# Side-chain variation in a nanobody designed against a Chitinimonas YybH family protein

The target was a YybH family protein from Chitinimonas, or possibly one domain of it: MNRLKLTLALMALLPTPALAETTPAQALSTFLDGISKADRTTVSRVLAADVQIYESGYVERSRDEYLSHHFAADAQFAKSVKTSVLKRNEMRAGDTAIIWSETLTEGTYKGKPVKLFGTETVVLKQAGAEWQIIHLHWSSRKPG

The starting binder was a nanobody: EVQLVESGGGLVQAGGSLRLSCVASGITFFEGRYAWYRQPPGNERDWVATISELFDFDADSVKGRFTVSRDNAKNTLYLQMNSLEPEDTATYYCWDFGNKIWGQGTLVTVSS

Predicted structure:
């Protein structure tokens, strides 16, 4: 008699909308879409101020450096090509996420065919309700 | 120390052509990524063209009129500018992505 009202009301932790306003993958997609649209403002929001960007041995050591010296060429190239994700993985540990991808980029630029196999590693850090890119590594090669 | 020096600027009438040179010293200008930028009077520095190990890229504003090239035997980067328009008036700079250095610039003035 008399029930033990024990609550196993272990609530499934509701994912709170305020905590999950964006995901690491959405932040990466926003960054890449921002490049493809030459949207400097969007790209600037998603990059941490001290982001480290590596590409095939070249380095930018801040958001401002990337935007000043690299972004315009990336945006122009993106107008002429299409990048497909061949494989993508994500790992998340607390406020840090890593997304690594293998890509195929194809198109025509200045009358010449483009075909590149790429690798992309992105490290993101949670900043409040959003995620920012703190490190990005691009590399690519021609077929063969 | 690595140094870049641009030359070949000057006054030219609309429709004319110029070839800019960027000579490197202190390194070999062989492989890697380099770019041309320009700063119109009273404006921000704008990207013009990039030459890299894989591809050459150029801005829409100069598409079809400007050609970037290099001669590694002379450690020289070139910008061939054809069909010049008054809007091409600017100081032109070369940029070395590897060493992260600018040249001092060469002025191009296009009159109508």
């Amino acid at each position: 008699m008399n029930r033990l009202k024990l609550t196993l009301a272990l609530m499934a932790l509701l994912p709170t909308p305020a905590l999950a306003e964006t995901t690491p993958a959405q932040a990466l997609s926003t960054f890449l879409d921002g490049i493809s649209k030459a949207d400097r403002t969007t790209v600037s929001r998603v990059l941490a101020a001290d982001v480290q960007i590596y590409e095939s041995g070249y380095v930018e050591r801040s958001r401002d450096e990337y935007l000043s010296h690299h972004f315009a060429a990336d945006a122009q190239f993106a107008k002429s090509v299409k990048t497909s994700v061949l494989k993508r993985n994500e790992m998340r540990a607390g406020d840090t996420a890593i997304i690594w991808s293998e890509t195929l980029t194809e198109g025509t630029y200045k009358g010449k065919p483009v075909k590149l196999f790429g690798t992309e590693t992105v490290v993101l850090k949670q900043a409040g309700a959003e995620w920012q890119i703190i490190h990005l590594h691009w590399s690519s090669r021609k077929p063969g | 120390e690595v140094q870049l020096v641009e030359s070949g600027g000057g006054l030219v009438q609309a429709g004319g052509s110029l070839r800019l040179s960027c000579v490197a010293s202190g390194i070999t200008f062989f492989e890697g990524r380099y770019a041309w930028y320009r700063q119109p009077p009273g404006n921000e520095r704008d990207w013009v063209a990039t030459i890299s190990e894989l591809f050459d890229f150029d801005a829409d504003s100069v598409k079809g009129r400007f050609t970037v090239s290099r001669d590694n035997a002379k450690n020289t980067l070139y910008l061939q500018m054809n069909s010049l328009e008054p809007e091409d008036t600017a100081t032109y700079y070369c940029w070395d992505f590897g060493n992260k250095i600018w040249g001092q610039g060469t002025l191009v003035t296009v009159s109508s």

The site comprised a helical stretch of the target from E65 to K79, strands bearing E55, Y58, Y109, V114 and L116, and the loop residues K110 and K142. Below, target residues are identified as such, and all others belong to the nanobody. Numbering is sequential along each chain and follows no antibody scheme. All structures and binding changes were computational predictions, not observations.

## 1. T50V+G98I

T50 in CDR2 grazed target A73, and G98 in CDR3 grazed target Y58. The prediction was that this variant might well bind less tightly than the starting design. V50 remained marginal, while I98 packed against target Y58. The added contact brought no net benefit, perhaps because the loop needed glycine's flexibility.

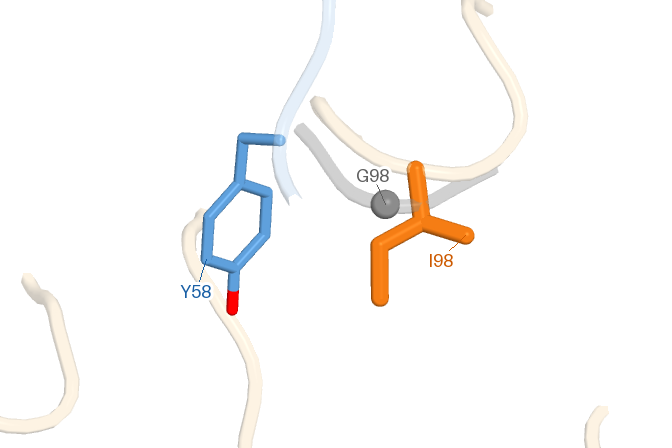
G98I beside target Y58, with the old side chain gray, the new one orange and target residues blue. Throughout, dashed lines are the polar contacts of just the one model drawn; the text counts only contacts that most of the models share.

## 2. F29V+F55L

F29 in CDR1 had no stable target contact, whereas F55 in CDR2 rested on target V114 and L116. Judged against the running best, the variant's modelled hold was neither firmer nor looser. V29 stayed out of contact, and L55 met target F77 and V114, suggesting that leucine could also serve this hydrophobic patch.

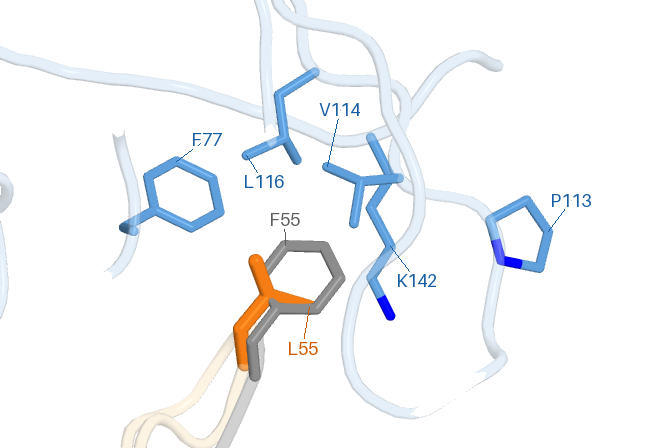
F55L with target F77, V114 and L116.

## 3. R33I+L54I+F55L

R33 in CDR1 formed a salt bridge with target E55 and lay against target Y58. In CDR2, L54 touched target K142, and F55 covered target V114 and L116. Predicted affinity declined. I54 and L55 both found hydrophobic partners, but I33 lost the salt bridge, and E53 lost its hydrogen bond to target Y58. The new packing may not have repaid these polar losses.

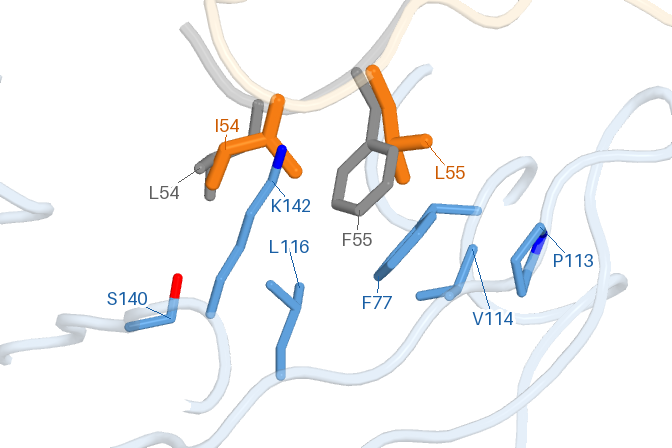
F55L and L54I with target F77, V114, L116 and K142.

## 4. E53F+W95Y+G98Y

E53 in CDR2 hydrogen-bonded to target Y58, which G98 brushed, and W95 in CDR3 lay against target H69. The variant seemed, by computation, to bind far less strongly than the running best. It could not be placed reliably on the target, so contacts offered no explanation.

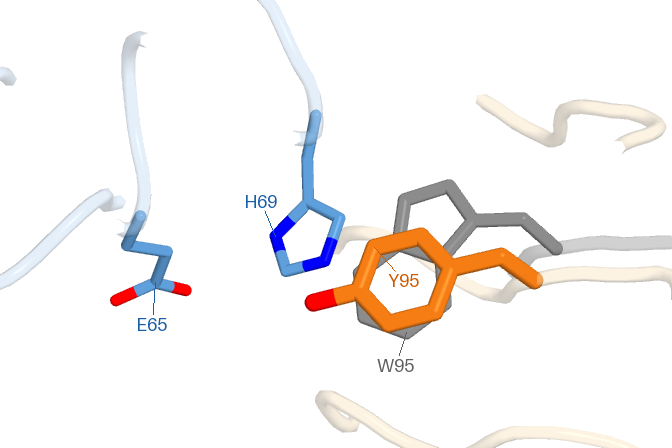
W95Y with target E65 and H69.

## 5. W95T+G98V

Both changes fell in CDR3, where W95 met target H69 and G98 skimmed target Y58. The model suggested that this variant might well bind far less tightly than the running best. Again, no dependable binding geometry emerged. Losing the large indole ring or stiffening the loop could each have contributed.

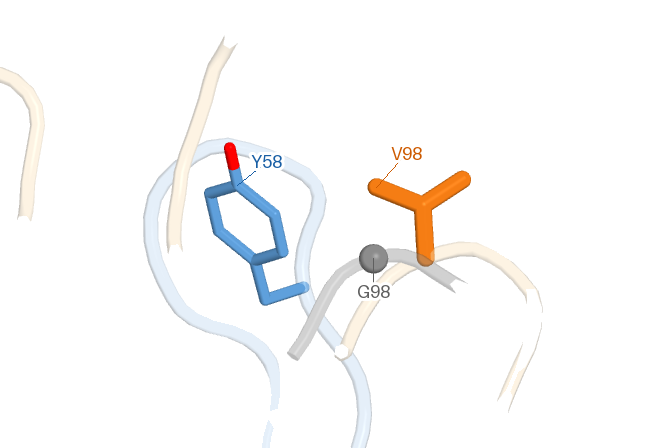
G98V with target Y58.

## 6. R33N+L54F

R33 engaged target E55 and Y58, while L54 leaned on target K142. Against the running best, the predicted hold was about the same. N33 kept the packing and backbone hydrogen bond to target Y58, F54 stayed on target K142, and D56 gained a salt bridge to target K110. The bridge to target E55 thus appeared dispensable here, so its loss alone probably did not explain variant 3.

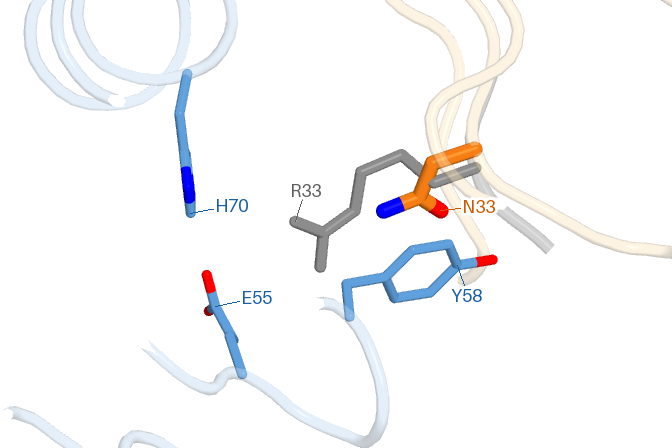
R33N with target E55, Y58 and H70.

## 7. D56R+D58G

In CDR2, D56 lightly touched target Y109 and K110, and D58 hydrogen-bonded to target Q76 and Y109. For this variant, computed affinity fell. R56 only grazed target Y109, and G58 kept just a backbone bond to it. Lost hydrogen bonds and a more positive loop beside target K110 were both plausible causes.

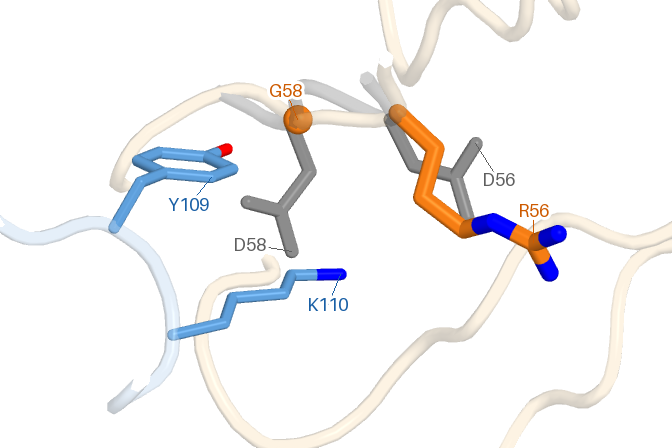
D58G and D56R with target Y109 and K110.

## 8. R33W+L54E

R33 paired with target E55 and contacted target Y58, while L54 lay against target K142. In the model, the variant appeared to bind more strongly, and it became the running best. W33 spread across target E55, Y58 and H70, and E54 formed a salt bridge with target K142. D56 also paired with target K110. Broader aromatic packing and complementary charge may both have helped.

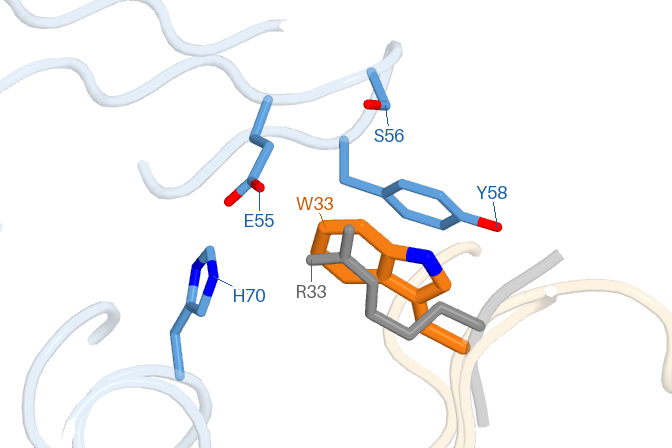
R33W with target E55, S56, Y58 and H70.

## 9. W33V+E53I+D58V

W33 covered target E55, Y58 and H70, E53 grazed target Y58, and D58 bonded to target Q76 and K110. Predictions indicated that the variant might well bind far less tightly than the new running best. V33 retained only target Y58, I53 made no lasting contact, and V58 lost the salt bridge to target K110. Reduced coverage and the missing charge probably both mattered.

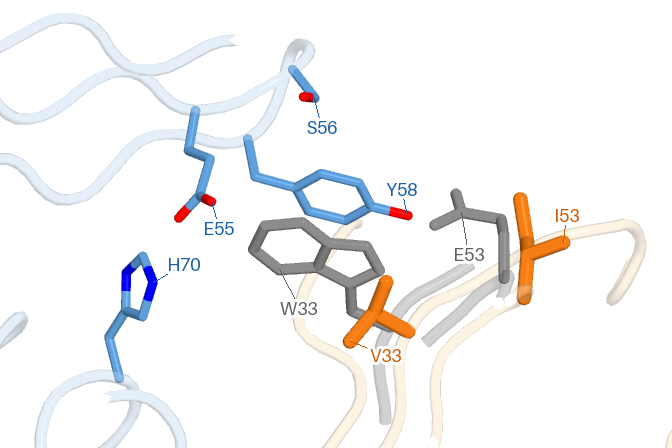
W33V and E53I with target E55, Y58 and H70.

## 10. W33K+E53P

W33 spanned target E55, Y58 and H70, with E53 at the edge of target Y58. Judged against the running best, the modelled hold was much looser. K33 held only target Y58, and P53 had no steady partner. A slender lysine presumably replaced the indole poorly, and proline may have distorted CDR2.

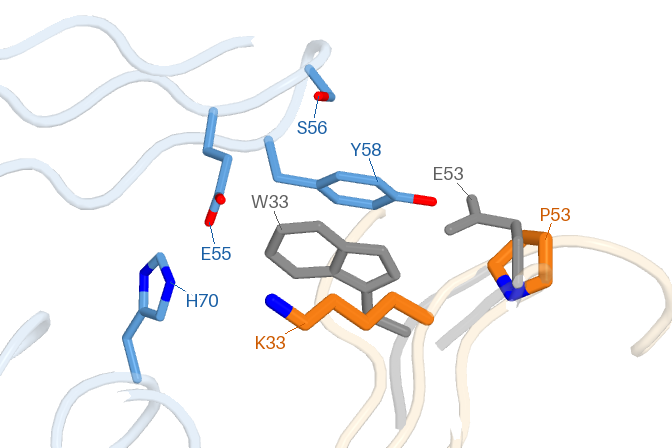
W33K and E53P with target E55, Y58 and H70.

## 11. E54L+F55V

E54 was paired with target K142, and F55 rested on target V114. Predicted affinity declined sharply. L54 still touched target K142 but could form no salt bridge, while V55 met target F77 instead of V114. D56 also lost its backbone bonds to target Y109 and K110, suggesting that the loop sat less well.

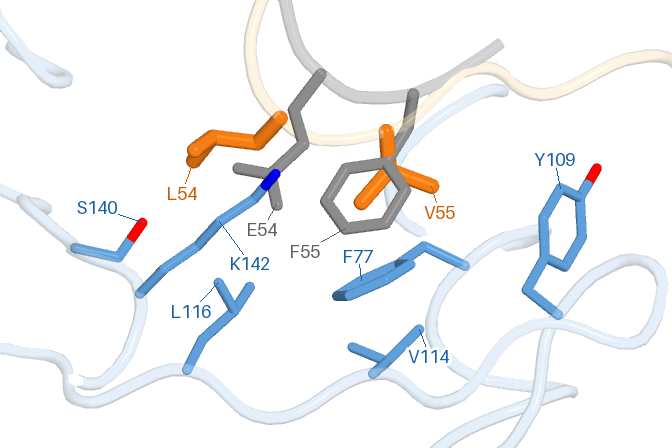
F55V and E54L with target F77, V114 and K142.

## 12. F29V+F57I

F29 lacked a steady partner, while F57 in CDR2 lay among target A73, F77 and Y109. The variant was computed to bind more strongly, and both changes joined the running best. I57 kept those contacts and added target Q76, whereas V29 remained unengaged. A better fit of the branched side chain was the likelier reason, although F57I was never tested alone.

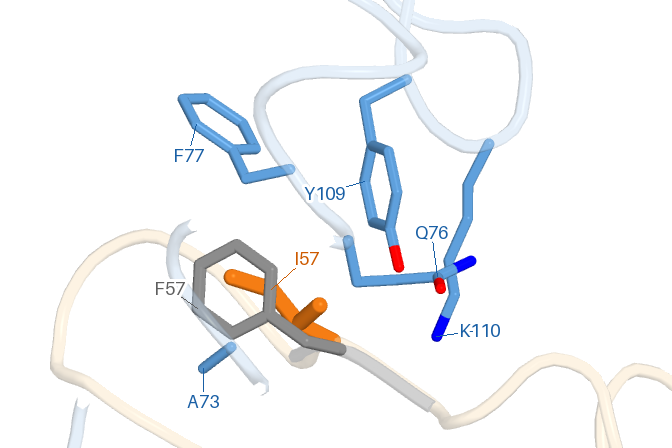
F57I with target A73, Q76, F77 and Y109.

## 13. E54L+F55V

This pair recurred in the updated design, where E54 touched target K142 and F55 covered target F77, V114 and L116. By prediction, the variant might well bind less tightly than the running best. L54 added target L116 and S140, but V55 reached only target F77. Valine was probably too short to span the patch.

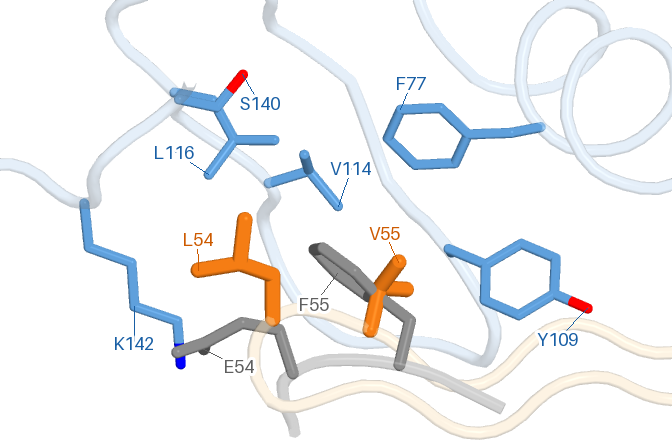
F55V and E54L with target F77, V114, L116, S140 and K142.

## 14. W33K+E53P

These changes also recurred, with W33 still on target E55, Y58 and H70, and E53 skimming target Y58. The predicted hold was looser than that of the running best. This time K33 formed a salt bridge with target E55, which apparently could not offset the lost aromatic surface, any strain from proline, or both.

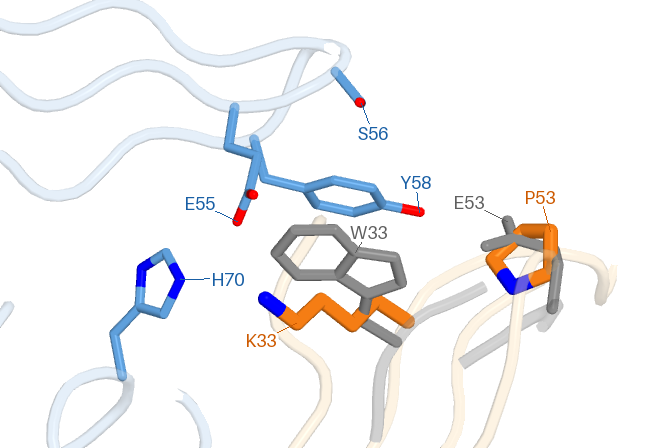
W33K and E53P with target E55, S56, Y58 and H70.

## 15. E31G+Y34F+S52T

E31 and Y34 in CDR1 and S52 in CDR2 had no persistent target contacts. Computed affinity improved, and all three changes were carried forward. G31 just brushed target Y58, F34 and T52 remained out of contact, and W33 gained packing on target S56. These contacts explained little, although the loops may have settled differently.

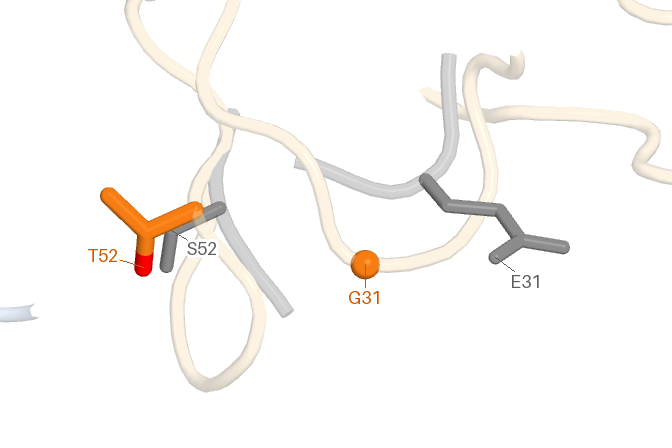
E31G and S52T, with no target residue near enough to be drawn.

## 16. W33F+W95D

W33 now lay across target E55, S56 and Y58, and W95 against target H69. The modelled variant seemed to bind far less strongly than the running best. F33 kept only target Y58, and D95 traded packing for a hydrogen bond to target H69. In CDR3, K100 lost its bonds to target V59 and E65. Losing either tryptophan could have been costly.

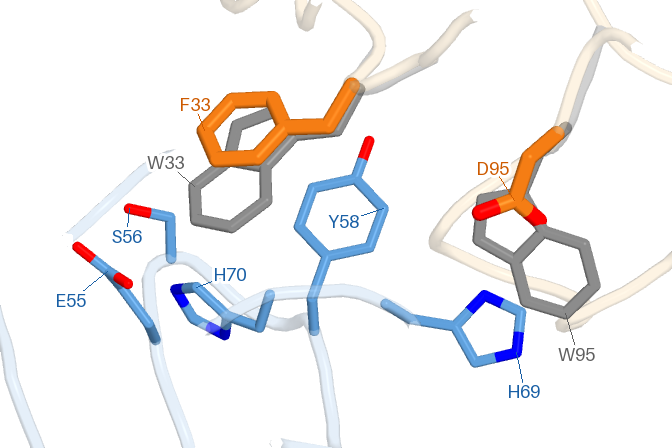
W33F and W95D with target E55, S56, Y58 and H69.

## 17. F55V+D58Y

F55 covered target F77, V114 and L116, while D58 bonded to target Q76 and K110. The prediction was that binding might well be weaker than for the running best. V55 scarcely reached target F77, and the nanobody's new Y58 kept the backbone bond to target Q76 but not the salt bridge to target K110. Both losses plausibly contributed.

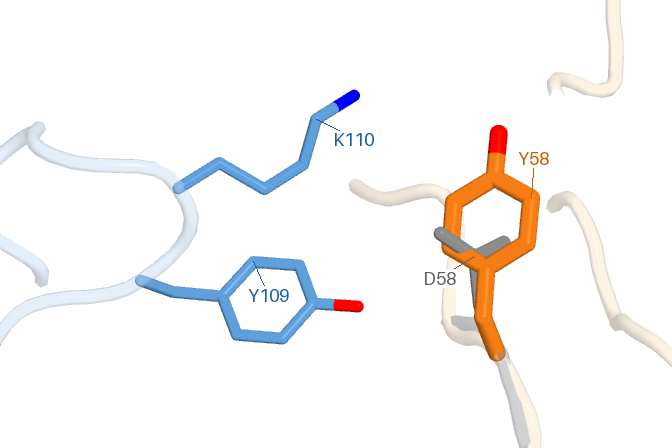
D58Y with target Y109 and K110.

## The final design and the preferences of the site

The best design was variant 15, which carried F29V+E31G+R33W+Y34F+S52T+L54E+F57I. It had a confidently modelled interface and was predicted to bind far more strongly than the starting nanobody.

Its sequence was: EVQLVESGGGLVQAGGSLRLSCVASGITVFGGWFAWYRQPPGNERDWVATITEEFDIDADSVKGRFTVSRDNAKNTLYLQMNSLEPEDTATYYCWDFGNKIWGQGTLVTVSS

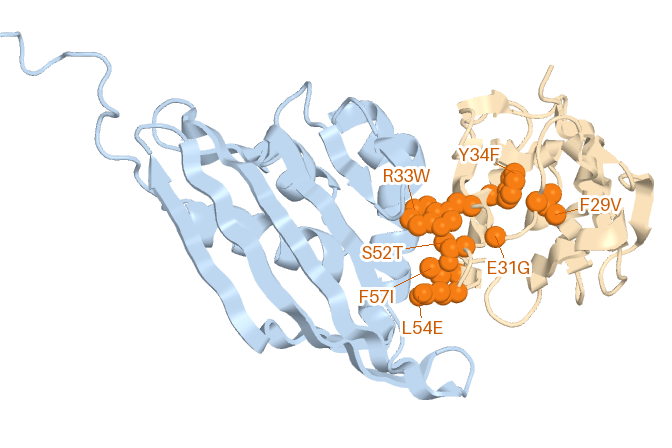
The final complex, with the target pale blue, the binder pale orange and side chains that differ from the start as orange spheres.

The predictions favored tryptophan at position 33, spread over target E55, S56 and Y58, and retention of W95, which joined F97 and W102 around target H69. In CDR2, they favored a large hydrophobic residue at 55 for target F77, V114 and L116, and isoleucine at 57 between the target helix and target Y109. Aspartates at 56 and 58 complemented target K110. Glutamate at 54 was also retained, although its bridge to target K142 did not persist. W47 on the helix, D60 at target K79 and K100 at target E65 supported the interface but were never varied.

The predictions disfavored variants with valine at 55, bulk in place of G98, or replacements of W33, E53, D58 or W95. Because every variant combined changes, these preferences remained inferences about individual positions.